# Tuning a nanobody against an Asgard HxlR-type helix-turn-helix protein

Target, an HTH hxlR-type domain-containing protein from the Asgard group (possibly one domain of it): MTGRTKEDVERCPVFAASRILGKRWSILIIQVLLRPEAIIGMRFNDLHKELSWISPKVLTQRLRELQESGIISRDVDASSIPPKVWYTLTEKGRDLGPTLETMQAWGMKHGGRVVAVCLSKGFEHCHECQH

Starting nanobody: QVQLVESGGGLVQPGGSLRLSCAASGFTVSDNSMYWVRQAPGKGPEWLSHMSRDGRTIKYTDSVKGRFTISRDNAKNTLYLQMNSLKPDDTAVYYCVALPGPNSSKPYWGQGTQVTVSS

Modelled complex:
């Protein structure tokens, strides 16, 4: 039995998801956009306030990658001057919510005492955990 | 067929109260994250309140905390927004929004109900 080639692995659905979720900070960006208040989308500066340790350059790069992957959309509200730009989760992006909730459940069960205590309020509320 | 129908809007004086209703059909309110969103004339939409699917997590935007209360009646399959101490700045179209359970990502919006706060 020979191992899988790189091309075989690249067709794997788990690998495809890992290319999106495995990029540094991408899960946190998706987490912020899953928050209740973000149902209508977020501006770049508001998103950066929530993720202030991420440089603006890195945040811009991650948003471009998430947009290219179809996870978020960049929408322009041309009714204002200058036009306002909003970042929203697409349907594809919102479908990652249950996947990330399962990851949270796994982390709560297996992460040991090193993992920060979660309030168990759902993934969209992870920013509210304090311990 | 999924449908959300808001009602209970109208004209009210500053300091008055209204209760908005959002009747759901084609799905169960308690299987959804439920939201209230409003849009004032000439402004973008504003998130106001959220109730989690199990009803245990409730959030409000700062401008309505202490004045607005989200609730639901599962037997009537209806979401409510009790609005007290209304201000002219609360004048807007109010929308009910449902985000279905973990296997669905598409939010559903109602058609909206007008609330006007004026002397």
């Amino acid at each position: 039995m020979t191992g899988r080639t790189k091309e075989d692995v690249e067709r794997c659905p788990v690998f495809a998801a890992s290319r999106i979720l495995g990029k540094r900070w991408s899960i946190l960006i998706i987490q912020v956009l899953l928050r209740p208040e973000a149902i209508i989308g977020m501006r770049f500066n508001d998103l950066h306030k929530e993720l202030s340790w991420i440089s603006p350059k890195v945040l811009t790069q991650r948003l471009r990658e998430l947009q290219e992957s179809g996870i978020i959309s960049r929408d322009v509200d041309a009714s204002s001057i200058p036009p306002k730009v909003w970042y929203t989760l697409t349907e594809k992006g919102r479908d990652l919510g249950p996947t990330l909730e399962t990851m949270q459940a796994w982390g709560m069960k297996h992460g040991g005492r090193v993992v920060a205590v979660c309030l168990s309020k759902g993934f969209e509320h992870c920013h509210e955990c304090q311990h | 067929q999924v449908q959300l129908v808001e009602s209970g809007g109208g004209l009210v004086q500053p300091g008055g109260s209204l209760r908005l209703s959002c009747a759901a059909s084609g799905f169960t309110v308690s299987d959804n994250s439920m939201y209230w969103v409003r849009q004032a004339p000439g402004k973008g939409p504003e998130w106001l309140s959220h109730m989690s699917r199990d009803g245990r997590t409730i959030k409000y935007t700062d401008s309505v905390k202490g004045r607005f209360t989200i609730s639901r009646d599962n037997a009537k399959n209806t979401l409510y927004l009790q609005m007290n101490s209304l201000k002219p700045d609360d004048t807007a179209v109010y929308y009910c929004v449902a985000l279905p359970g973990p296997n669905s990502s598409k939010p559903y919006w109602g058609q909206g109900t007008q609330v006007t706060v004026s002397s």

Numbering runs sequentially along each chain and follows no antibody scheme. Nothing here is measured in a lab: the structures and all effects on binding are computed.

The target site includes a hydrophobic loop carrying Pro36, Ile39 and Ile40, and a helix carrying Glu91, Arg94, Asp95 and Pro98. The nanobody covers the loop mainly with Tyr35, His50 and framework residues Val37, Pro45 and Trp47. Its CDR3 lies along the helix, while its Lys59 reaches target Glu37 and His125.

## CDR1 and the hydrophobic loop

Round 1 tries Asn32Ser, at a CDR1 position with no lasting hold on the target. The modelled interaction gets stronger, and the mutation is kept. Ser32 makes no lasting contact either, but binder Lys59 gains a hydrogen bond to target His127, and binder Trp109 settles against target Ile40. The benefit is presumably indirect, perhaps through the shape of CDR1.

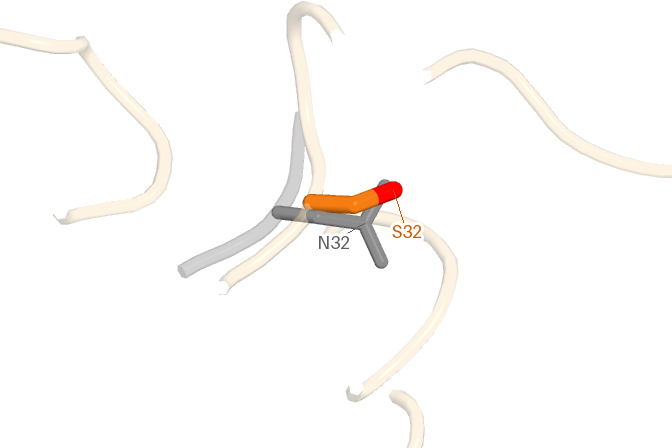
Asn32Ser, with the old side chain gray and the new one orange; target residues, blue in other close-ups, are too distant to appear. The close-ups each come from a single predicted structure, whose polar contacts are dashed; the text goes by what most predictions agree on, which may be fewer bonds.

In round 2, Tyr35Asp replaces a ring that rests on target Pro36 and Ile39. Predicted affinity is lower than for the best design so far. The aspartate only grazes Pro36, and the Trp109 contact with target Ile40 disappears. A short, charged side chain is probably a poor cover for this nonpolar patch.

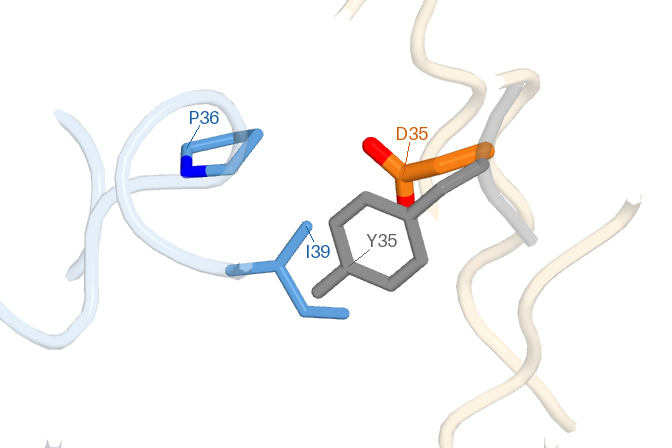
Tyr35Asp beside target Pro36 and Ile39.

## CDR3 and the edges of the site

Round 3 combines Tyr35Leu/Ser105Lys/Lys106Gly. Tyr35 sits on the target loop, Ser105 nestles among target Glu91, Arg94 and Asp95 and hydrogen-bonds to Asp95, and Lys106 brushes Glu91. The modelled interaction gets much weaker. Leu35 still meets target Pro36 and Ile39, but Lys105 loses the serine's hold on the helix, despite the acidic residues there. That loss may matter, though the mutations cannot be separated here.

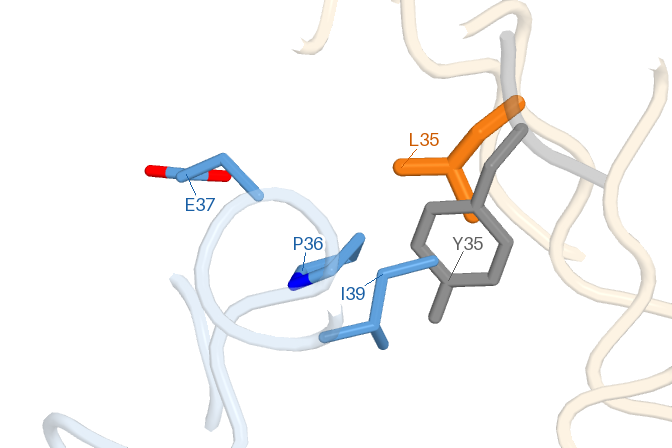
Tyr35Leu with target Pro36, Glu37 and Ile39.

Round 4 makes Lys106Trp, replacing the lysine that skims target Glu91. Predicted affinity drops. The indole lies against target Thr90 and Glu91, but binder Ser105 loses its hydrogen bond to the backbone of target Asp95. The bulky ring may gain its contacts by nudging its neighbour out of place.

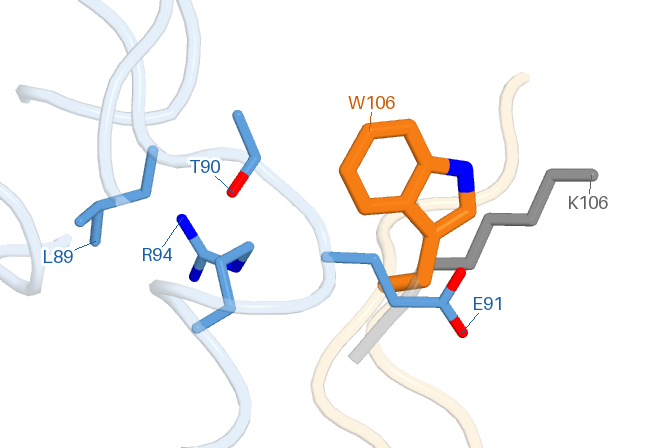
Lys106Trp near target Leu89, Thr90, Glu91 and Arg94.

Arg56Lys, in round 5, changes a CDR2 residue with no regular target partner. Predicted affinity is essentially unchanged, and Arg56 stays. The lysine finds no partner either, as suits a conservative swap outside the interface. Elsewhere, binder Ser105 gains a hydrogen bond to the backbone of target Arg94, while binder Trp109 leaves target Ile40.

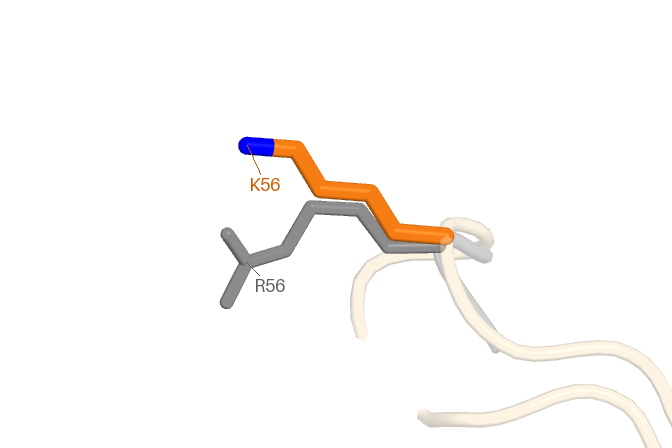
Arg56Lys, with no target residue near enough to show.

Round 6 introduces Ser33Lys/Pro100Val/Ser104Ala, at CDR1 and CDR3 positions that have no consistent contact with the target. The modelled interaction gets stronger, making this the best design so far, with Ser32 retained. Lys33 forms a salt bridge to target Glu124, while Val100 and Ala104 stay off the target. Binder Trp47 and Val97 now lean on target Ile39. Binder Lys59 trades its bonds to target Glu37 and His127 for a hydrogen bond to His125, and Ser105 loses its bond to the target Asp95 backbone. The new salt bridge is a tempting explanation, but removing a proline could also let CDR3 settle differently.

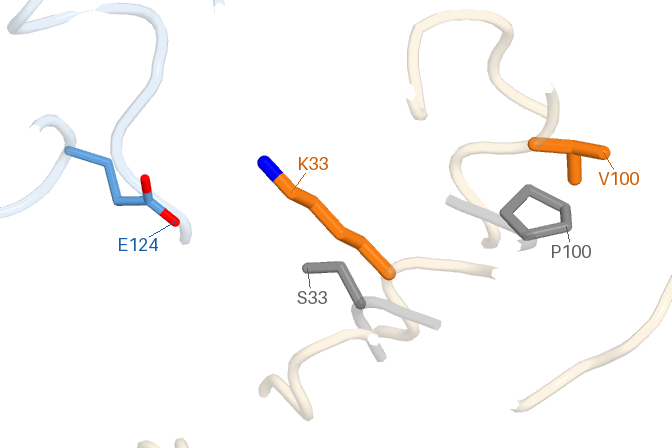
Ser33Lys and Pro100Val, shown with target Glu124.

## The loop-facing surface and CDR2

Round 7 tests Tyr35Leu alone, again removing the ring from target Pro36 and Ile39. Predicted affinity comes out lower. Leucine reaches both residues, yet binder Trp47 loses touch with both. Hydrophobicity alone seems insufficient, and the tyrosine may also help position nearby side chains.

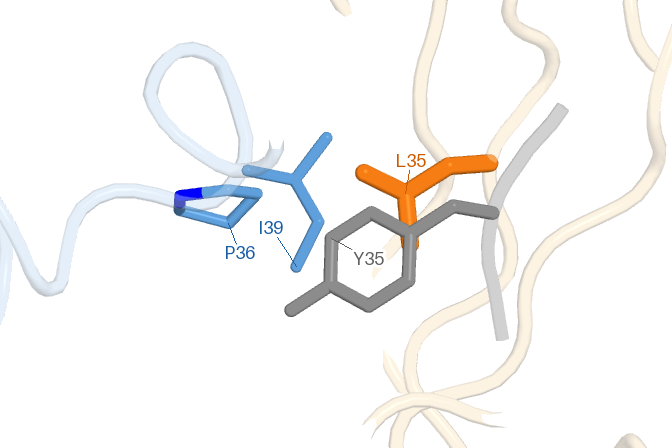
Tyr35Leu against target Pro36 and Ile39.

Round 8 brings Lys59Gly/Asn103Ser/Ser105Tyr. In the best design so far, Lys59 engages target His125 and forms a salt bridge with Glu128. Asn103 and Ser105 both hydrogen-bond to target Asp95, and touch Pro98 and Arg94 respectively. The modelled interaction weakens. Gly59 has no stable contact, Ser103 hardly reaches Pro98, and Tyr105 lies on the helix without hydrogen-bonding. Losing the bonds to Asp95 is a plausible cause, though it is not isolated.

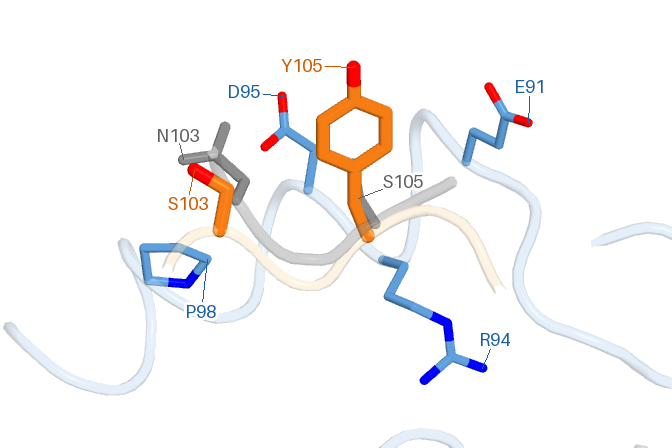
Ser105Tyr and Asn103Ser along target Glu91, Arg94, Asp95 and Pro98.

In round 9, Tyr35Trp/His50Thr/Lys59Val alters the tyrosine on target Pro36 and Ile39, the histidine on Pro36, and the lysine by His125 and Glu128. Predicted affinity is far lower. No reliable binding arrangement emerges, so contacts cannot explain the result or single out a mutation.

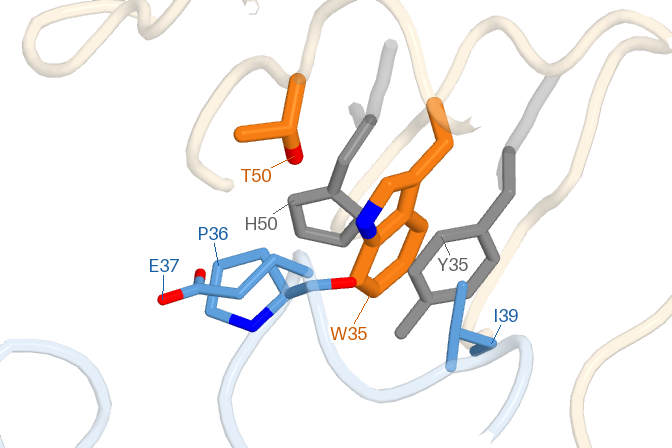
Tyr35Trp and His50Thr with target Pro36, Glu37 and Ile39.

## The target helix and its flanks

Round 10 applies Leu99Asp/Gly101Met/Asn103Ile to CDR3. Leu99 spans target Ile39 and Arg94, Gly101 has no settled contact, and Asn103 meets target Asp95 and Pro98. The modelled interaction becomes much weaker. The nanobody shifts on the target, with Asp99 forming a salt bridge to Arg94, Met101 resting on Arg94 and Pro98, and Ile103 disengaged. The new contacts apparently fail to replace the leucine's packing and the asparagine's hydrogen bond.

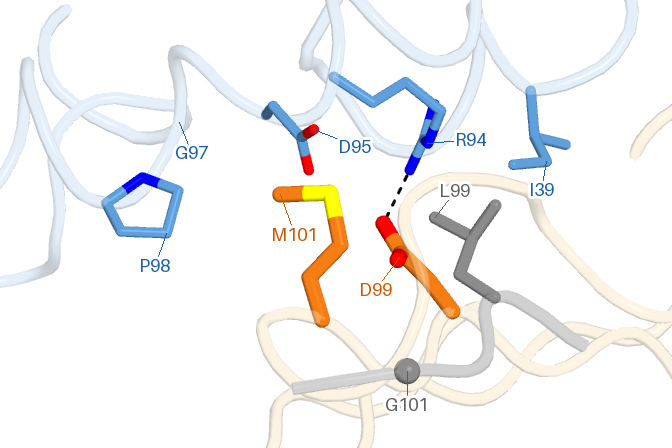
Leu99Asp and Gly101Met among target Ile39, Arg94, Asp95 and Pro98.

Round 11 is Thr57Asp/Lys59Pro/Ser105Asn. Thr57 just reaches target His125, Lys59 pairs with His125 and Glu128, and Ser105 sits on Arg94 and Asp95. Predicted affinity falls. Asn105 preserves a hydrogen bond to target Asp95, but both CDR2 positions lose contact, and binder Trp47 comes away from target Pro36 and Ile39. Proline might distort the strand beside Trp47, although any of the mutations could contribute.

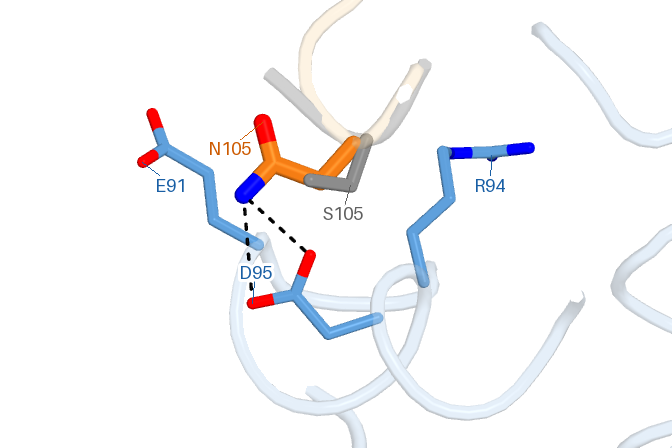
Ser105Asn next to target Glu91, Arg94 and Asp95.

Round 12 takes Leu99Asp by itself, replacing the leucine between target Ile39 and Arg94. The result is a far lower predicted affinity. Asp99 again forms a salt bridge with Arg94 but gives up Ile39. Binder Trp47 also leaves Ile39, and binder Asn103 loses its hydrogen bond to target Asp95. The ion pair probably cannot repay the lost packing and the cost of stripping water from a carboxylate. This mutation could explain much of round 10.

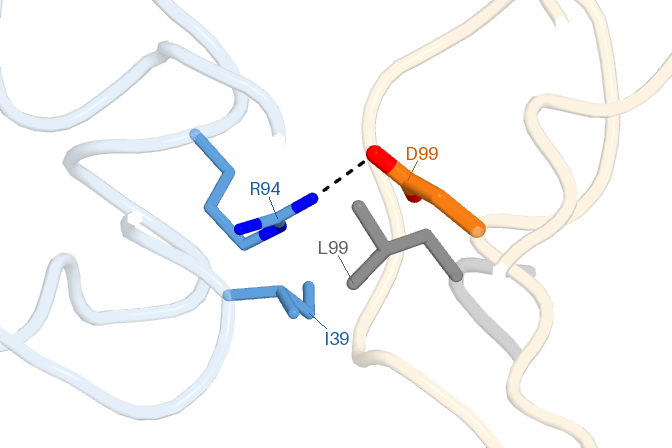
Leu99Asp with target Ile39 and Arg94.

Round 13 tries Tyr35Phe/Val97Ala/Asn103Asp. Tyr35 covers target Pro36 and Ile39, Val97 touches Ile39, and Asn103 bonds to Asp95 beside Pro98. The modelled interaction weakens sharply. Phe35 keeps the tyrosine's contacts, Ala97 falls short of Ile39, and Asp103 stays on Pro98 but puts a negative charge near target Asp95. Repulsion and lost packing are likely contributors, and a role for the missing tyrosine hydroxyl cannot be excluded.

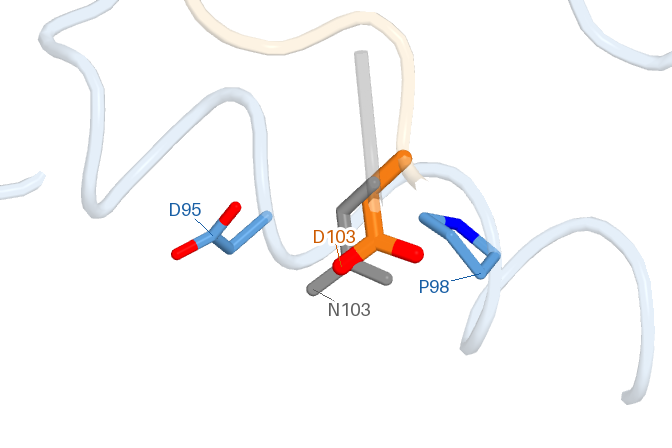
Asn103Asp beside target Asp95 and Pro98.

In round 14, Lys59Ser replaces the lysine that bonds to target His125 and Glu128. Predicted affinity holds about level, and Lys59 is retained. Serine makes only glancing contact with target Pro36, so the lysine's bonds appear to add little, perhaps because water competes for them. Their loss alone is therefore unlikely to explain rounds 8, 9 and 11.

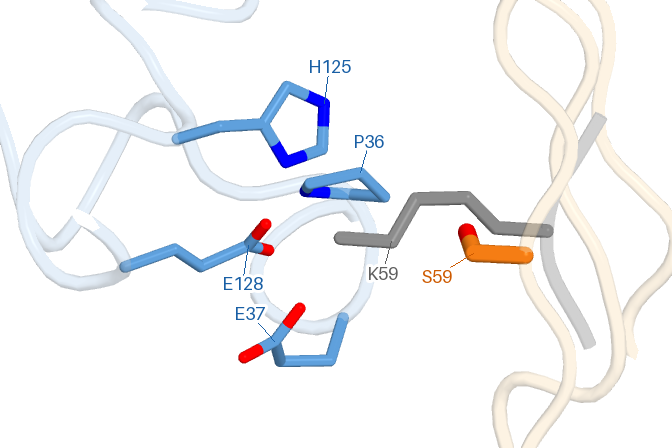
Lys59Ser with target Pro36, Glu37, His125 and Glu128.

Round 15 combines Lys33Ser/Asn103Phe/Pro107Val. Lys33 pairs with target Glu124, Asn103 meets Asp95 and Pro98, and Pro107 by now has no persistent contact. The modelled interaction gets weaker. Phe103 lies over target Asp95 and Pro98, and Val107 touches Arg94, but the Glu124 salt bridge and the asparagine's hydrogen bond are gone. The added nonpolar contact seems not to compensate.

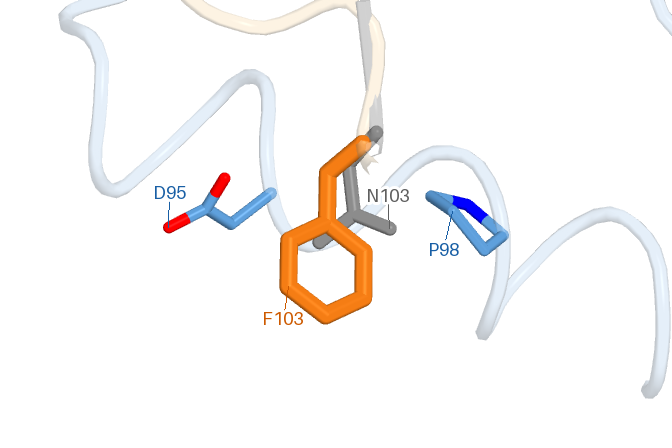
Asn103Phe by target Asp95 and Pro98.

## The whole interface

The best design overall comes from round 6 and carries Asn32Ser/Ser33Lys/Pro100Val/Ser104Ala. Its predicted affinity is far higher than that of the starting nanobody, with moderate confidence in the modelled interface.

Final sequence: QVQLVESGGGLVQPGGSLRLSCAASGFTVSDSKMYWVRQAPGKGPEWLSHMSRDGRTIKYTDSVKGRFTISRDNAKNTLYLQMNSLKPDDTAVYYCVALVGPNASKPYWGQGTQVTVSS

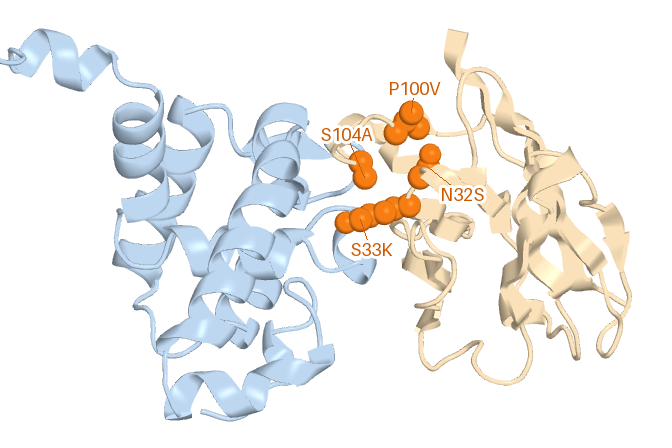
The final complex, with the target pale blue, the nanobody pale orange and the side chains that differ from the start as orange spheres.

The predictions favor a largely nonpolar cover for target Pro36, Ile39 and Ile40, built from binder Tyr35, Val37, Pro45, Trp47, His50, Val97 and Leu99. Single mutations give the clearest evidence: position 35 prefers tyrosine to leucine or aspartate, and position 99 strongly prefers leucine to aspartate, even with a salt bridge on offer.

Along the helix, they favor small, neutral hydrogen-bonding residues facing target Asp95, as binder Asn103 and Ser105 are. At the edge, they favor a lysine at binder position 33 near target Glu124. Both preferences rest on combined mutations and are less certain. Binder position 59 tolerates serine. For higher predicted affinity, avoid acidic side chains against the hydrophobic loop or beside target Asp95, tryptophan at binder position 106, and bulk that displaces existing hydrogen bonds.